# Minibinder variants against a VOC family protein

The starting design is a helical minibinder of 72 residues that lays its second helix across strands and neighboring loops of a VOC family protein from Pseudomonadota. All structures and binding effects described here are computed, and none has been measured.

Target sequence: MIGLDHLVIRCRDHDTMARFYCDVIGGTVDRHNEPIGLLQIRVGAHLVDLITVDGKLGQRGGVAPGQEGRNLDHFAIQITPFDDEALRAHLAAHNVTIVESGDRYGAEGSGPSIYCLDPEDNIVELKGPSDGVRAANRSETRKQRKL

Starting design: MPFERLSEKERAELIRRLAKRLSKGSIRAFVRLMRIFRGDKEIESLMRKGLEEGDRKKLVKDLAKVLKRRAR

Target residues are labeled as such throughout, and all others belong to the binder. On helix 2, Ile27, Phe30 and Val31 cover a largely hydrophobic strand surface formed by target Val99, Glu100, Tyr115, Leu117 and Ile123, while Met34 rests on target Thr97. Arg28 hydrogen-bonds to target Gln67 and the backbone of target Asp121, and lies against target Ile123 and Arg70, despite sharing the latter's charge. Arg35 forms a salt bridge with target Asp121, and Arg32 joins Arg21 of helix 1 in pairing with target Glu68. Leu51 of helix 3 touches target Ile98 and Val99, and Arg56 of helix 4 reaches target Glu100 and the backbone of target Val99.

Each variant is built on and compared with the best design so far, called the incumbent. Its mutations carry forward only if it becomes the new incumbent.

1. Arg32Tyr is predicted to stabilize the complex and becomes the incumbent. The tyrosine gives up the salt bridge to target Glu68 but still lies against target Gln67 and Glu68, and Arg17 of helix 1 now pairs with that glutamate. The ring plausibly offers the loop a flat, less flexible surface while helix 1 supplies the charge.

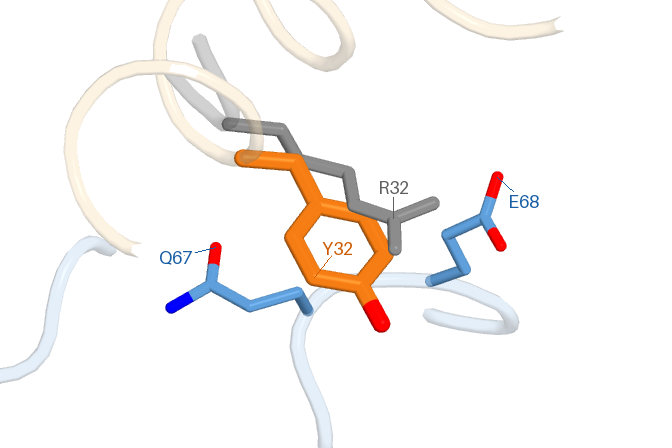
Arg32Tyr, with the old side chain in gray, the new one in orange, and target Gln67 and Glu68 in blue. Only one of the repeated predictions is pictured each time, with dashes for its possible hydrogen bonds; some don't hold up in repeat predictions, and the text doesn't count them.

2. Leu18Asn, Arg28Asp and Leu51Phe together rank far worse, and the binder can no longer be placed reliably. In the incumbent, Leu18 of helix 1 only grazes target Glu68, and Leu51 touches target Val99. Arg28Asp is a natural suspect, since a short acid cannot donate arginine's hydrogen bonds, even if its charge suits target Arg70. Its effect is not isolated, however.

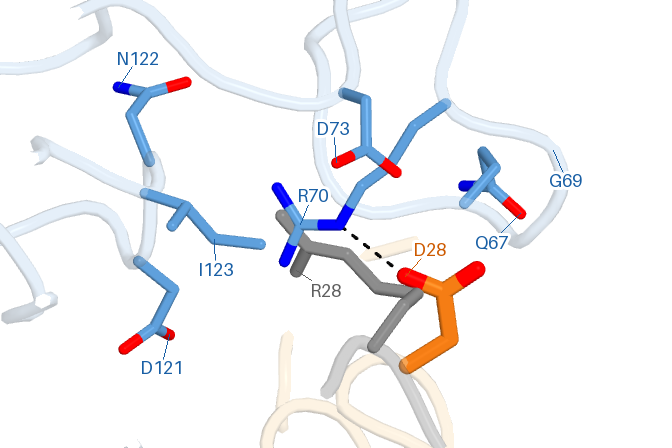
Arg28Asp among target residues including Gln67, Arg70, Asp121 and Ile123.

3. Lys9Arg leaves the ranking about the same, so the incumbent stays. Neither side chain makes a lasting contact with the target from this helix 1 position, and the positive charge is conserved, which fits a neutral result.

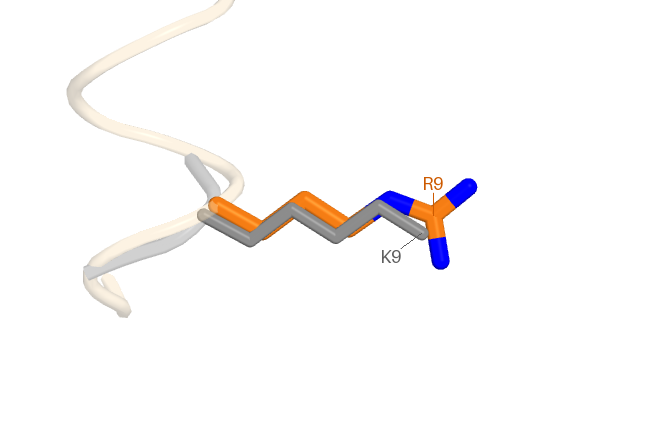
Lys9Arg, with no target residue near enough to draw.

4. Met47Ile ranks about level with the incumbent and is not kept. This helix 3 position has no steady contact with the target before or after. Elsewhere, Arg48 gains a hydrogen bond to the backbone of target Ile98, while Met34 leaves target Thr97, Leu51 leaves target Val99, and Arg56 loses its salt bridge to target Glu100. These shifts may roughly cancel.

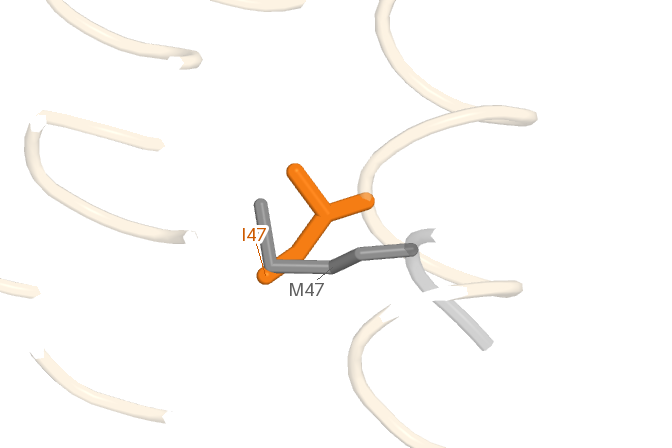
Met47Ile, with no target residue close enough to appear.

5. Combining Arg28Lys, Arg35Met and Arg56Phe is predicted to destabilize the complex greatly. No dependable bound structure emerges, so only the old contacts can guide an explanation. Methionine and phenylalanine cannot replace the salt bridges to target Asp121 and Glu100. Lysine keeps the charge at position 28 but lacks the broad guanidinium group that lets arginine donate hydrogen bonds in several directions. Any of these losses could contribute.

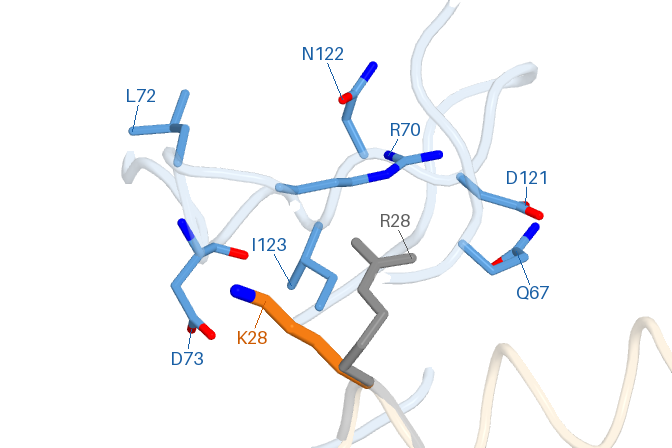
Arg28Lys, overlaid on the incumbent's bound position, near target Gln67, Arg70, Asp121 and Ile123.

6. Arg35Leu alone ranks far worse and leaves the binder's placement uncertain. Arg35 pairs with target Asp121, whereas leucine is shorter and offers a carboxylate neither charge nor hydrogen bonds. Because nothing else is mutated, the loss traces to this helix 2 position, most likely to its salt bridge.

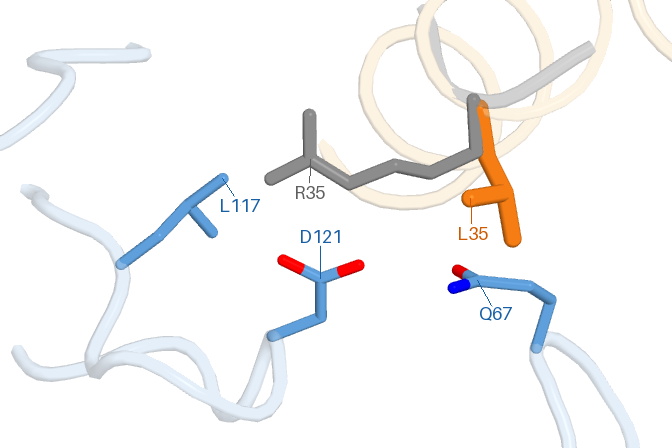
Arg35Leu, overlaid on the incumbent's bound position, with target Gln67, Leu117 and Asp121.

7. With Tyr32Leu and Leu51Lys, the design ranks much worse. Leu32 still meets target Gln67 and Glu68. Lys51 trades nonpolar contact with target Val99 for a hydrogen bond to its backbone and a salt bridge to target Glu100. Val31 gains contact with target Val99 as Phe30 loses it, Arg28 loses its bond to target Gln67, and Arg21 swaps its salt bridge with target Glu68 for a backbone hydrogen bond. The new polar contacts apparently do not repay the disturbance.

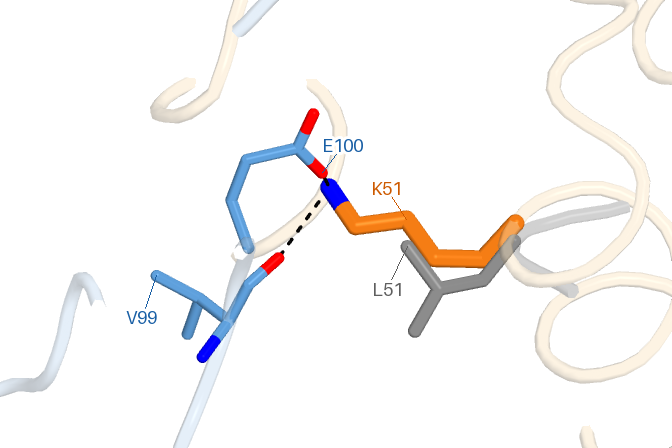
Leu51Lys beside target Val99 and Glu100, with the incumbent overlaid on the variant's bound position.

8. Leu14Phe, Val31Ala and Tyr32Phe are predicted to destabilize the complex severely, with no trustworthy arrangement to inspect. Alanine would fill less of the space Val31 occupies against target Leu117 and Asp121. Position 32 loses its hydroxyl, and position 14 on helix 1, which only brushes target Glu68, gains bulk. A gap at position 31 is plausible, but the effects cannot be separated.

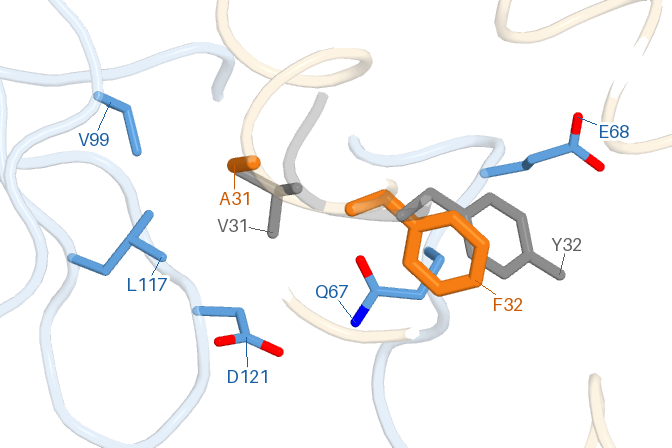
Val31Ala and Tyr32Phe with target Gln67, Glu68, Val99, Leu117 and Asp121.

9. The variant carrying Ile27His, Val31Ile and Tyr32Asn ranks far worse. His27 lies against target Glu100 and Tyr115, without isoleucine's contacts to target Val99 and Ile123. Ile31 reaches target Ile123, while Arg28 loses both that contact and its bond to target Gln67. Asn32 replaces the ring's contacts with a hydrogen bond to the backbone of target Gln67, a residue Phe3 now touches. Poorer hydrophobic cover and a disturbed Arg28 may explain the drop.

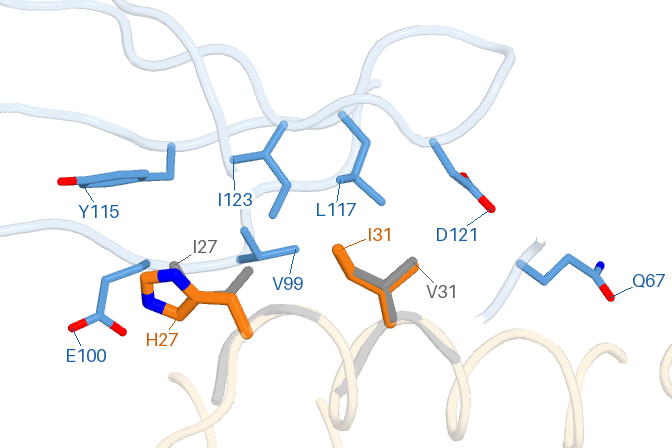
Val31Ile and Ile27His with target residues including Val99, Glu100, Tyr115, Leu117 and Ile123.

10. Val31Thr, Tyr32Thr and Arg35Tyr rank much worse as a set, and no clear binding mode is found. Threonine resembles valine in shape but would bring a hydroxyl toward target Leu117. The ring at position 32 and the charge facing target Asp121 also disappear. Variant 6 suggests that losing Arg35 could be enough by itself.

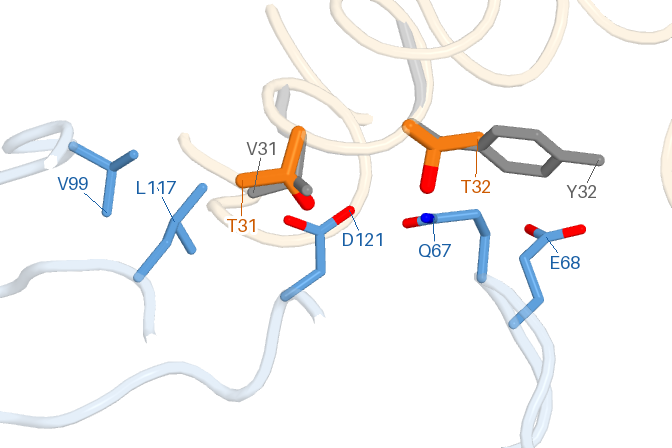
Val31Thr and Tyr32Thr, overlaid on the incumbent's bound position, near target Gln67, Glu68, Leu117 and Asp121.

11. Lys9Arg, Leu51Val and Arg56Lys are together predicted to stabilize the complex, and all pass into the new incumbent. Val51 touches target Ile98 and Val99, where the previous incumbent's leucine meets only the latter. Lys56 keeps the salt bridge to target Glu100 without the backbone hydrogen bond to target Val99, and Val31 gains contact with target Ile123. Arg9 stays off the interface and is neutral alone, so the benefit probably comes from a closer fit through position 51, 56 or both.

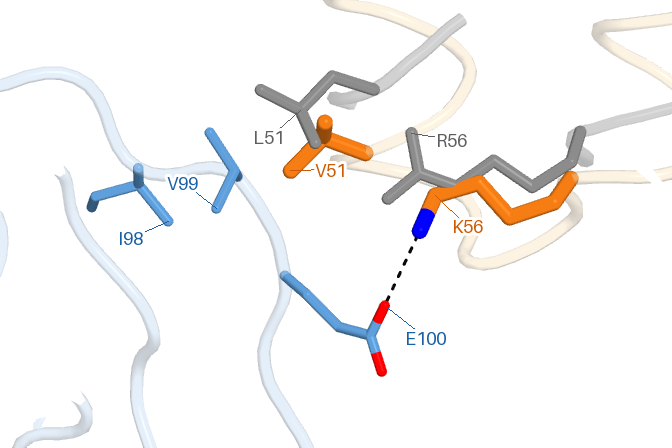
Leu51Val and Arg56Lys beside target Ile98, Val99 and Glu100.

12. Arg28Ser with Phe30Trp ranks far worse, and where the binder sits becomes unclear. Serine is probably too short to span target Gln67, Asp121 and Ile123 as arginine does. Tryptophan may also crowd the spot where Phe30 meets target Val99. Either mutation could be responsible.

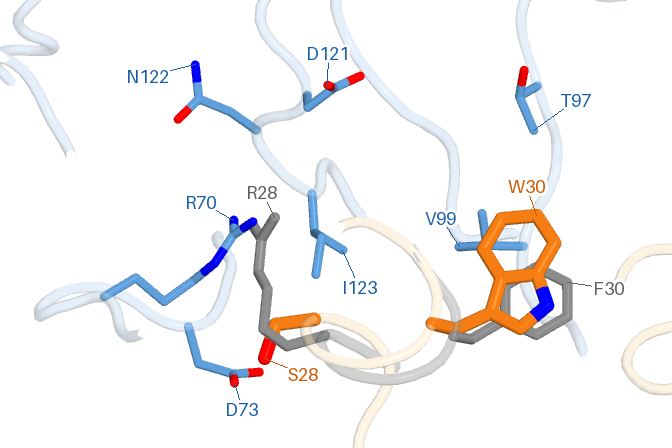
Arg28Ser and Phe30Trp with target residues including Arg70, Thr97, Val99, Asp121 and Ile123.

13. For Val31Leu, Met34Phe and Val51Leu, the prediction is a strongly destabilized complex with no well-defined geometry. Each adds bulk at an existing contact: position 31 against target Leu117, Asp121 and Ile123, position 34 against target Thr97, and position 51 against target Ile98 and Val99. Earlier incumbents accommodate Leu51, so crowding along helix 2 is the likelier cause.

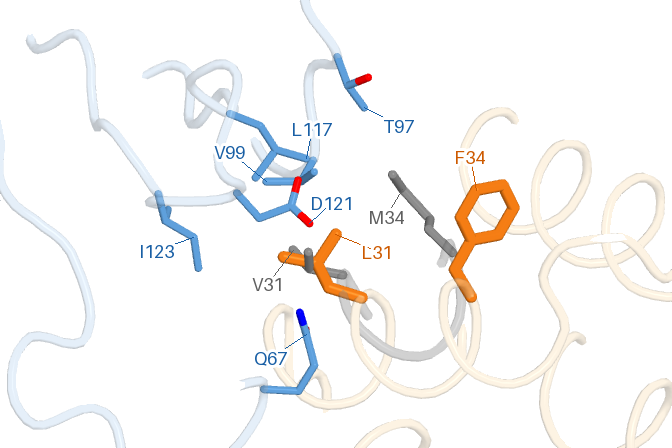
Val31Leu and Met34Phe with target residues including Thr97, Leu117, Asp121 and Ile123.

14. Arg35Leu, now made in the updated incumbent, again ranks far worse and yields no reliable placement. The mutations adopted in variant 11 do not make this arginine dispensable, which strengthens the inference that its pairing with target Asp121 anchors helix 2.

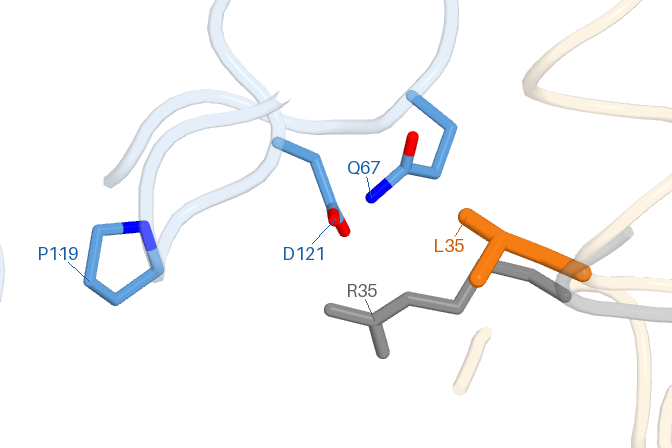
Arg35Leu with target Gln67, Pro119 and Asp121.

15. Pairing Arg28Ser with Val31Ile is predicted to destabilize the complex sharply, and the new contacts cannot be established. Serine removes the long side chain that bonds to target Gln67 and Asp121, while isoleucine adds bulk near target Leu117 and Ile123. Both mutations appear in other low-ranking variants, but neither is tested alone.

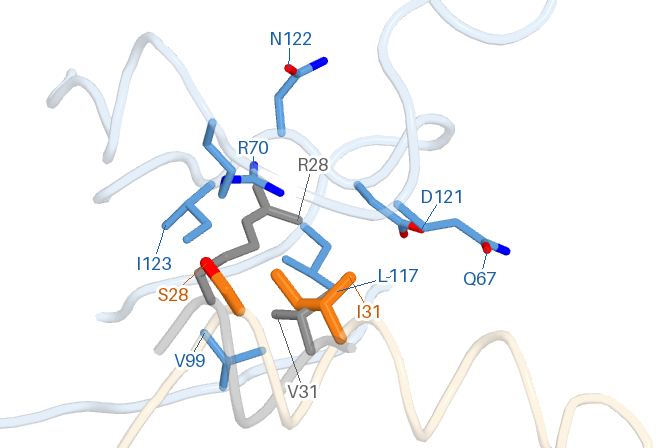
Val31Ile and Arg28Ser with target residues including Gln67, Arg70, Leu117, Asp121 and Ile123.

16. Val31Pro and Lys56Gly rank far worse, with no convincing bound arrangement. Proline lacks the backbone hydrogen-bond donor a helix uses and may distort helix 2 where it meets target Leu117, Asp121 and Ile123. Glycine removes the charge that pairs with target Glu100 and may loosen helix 4. The damage could involve the fold as well as the interface.

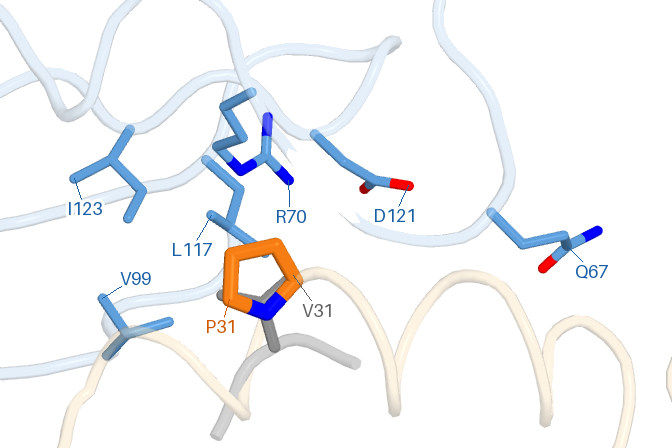
Val31Pro with target residues including Val99, Leu117, Asp121 and Ile123.

17. Arg21Asn, Phe30Tyr and Tyr32Lys make the design rank much worse. Tyr30 keeps the contact with target Val99, and Lys32 touches target Gln67 and forms a salt bridge to target Glu68. However, positions 17 and 21 both lose their bridges to that glutamate, and Arg28 loses its bond to target Gln67 and its close fit against target Arg70. In keeping with variant 1, this loop may be better served by a ring at position 32 and charge from helix 1.

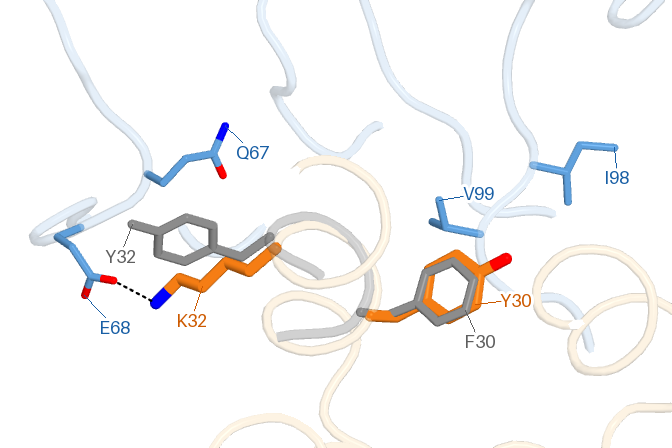
Tyr32Lys and Phe30Tyr with target Gln67, Glu68, Ile98 and Val99.

18. Ile27Leu with Gly50Ala ranks better and becomes the incumbent. Leu27 keeps contact with target Glu100, Tyr115 and Ile123 but leaves target Val99, whose backbone now accepts a hydrogen bond from Lys56. Ala50 has no lasting target contact, though alanine favors helices more than glycine does and may steady helix 3. The gain cannot be assigned to either mutation alone.

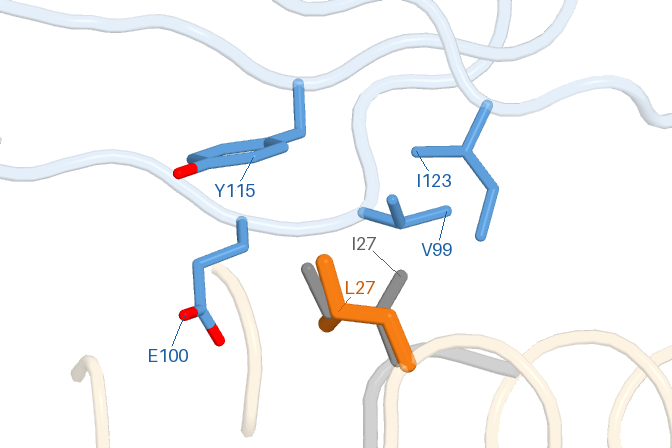
Ile27Leu with target Val99, Glu100, Tyr115 and Ile123.

The best design overall is variant 18, which carries Lys9Arg, Ile27Leu, Arg32Tyr, Gly50Ala, Leu51Val and Arg56Lys. It ranks far better than the starting design, and its interface is predicted with confidence.

Final design: MPFERLSERERAELIRRLAKRLSKGSLRAFVYLMRIFRGDKEIESLMRKAVEEGDKKKLVKDLAKVLKRRAR

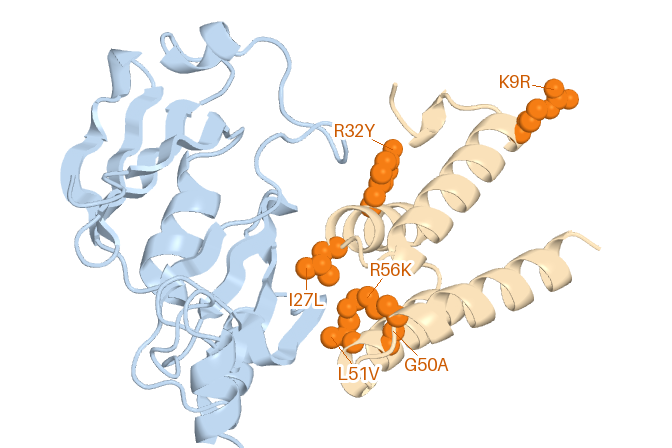
The final complex, with the target in pale blue, the binder in pale orange, and side chains that differ from the start as orange spheres.

Against this target, the predictions favor an interface carried by helix 2, with hydrophobic side chains on the strands and arginines reaching the loops. The clearest requirement is Arg35 opposite target Asp121. Arg28 also appears important for its hydrogen bonds to target Gln67 and Asp121, despite the like charge of target Arg70. Every variant replacing it ranks far worse, although each has other mutations too.

Over the strands, the favored set is Leu27, Phe30, a compact Val31 and Val51, with a flexible Met34 beside target Thr97. At the edges, the predictions favor Tyr32 against target Gln67 and Glu68, a helix 1 arginine paired with that glutamate, and a positive side chain at position 56 for target Glu100.

The predictions argue most directly against replacing Arg35 with a nonpolar residue. On the weaker evidence of combined mutations, they also disfavor replacing Arg28, changing the size or polarity of Val31, enlarging positions 30 and 34, putting polar residues at 27 or 51, and introducing proline or glycine into the contacting helices.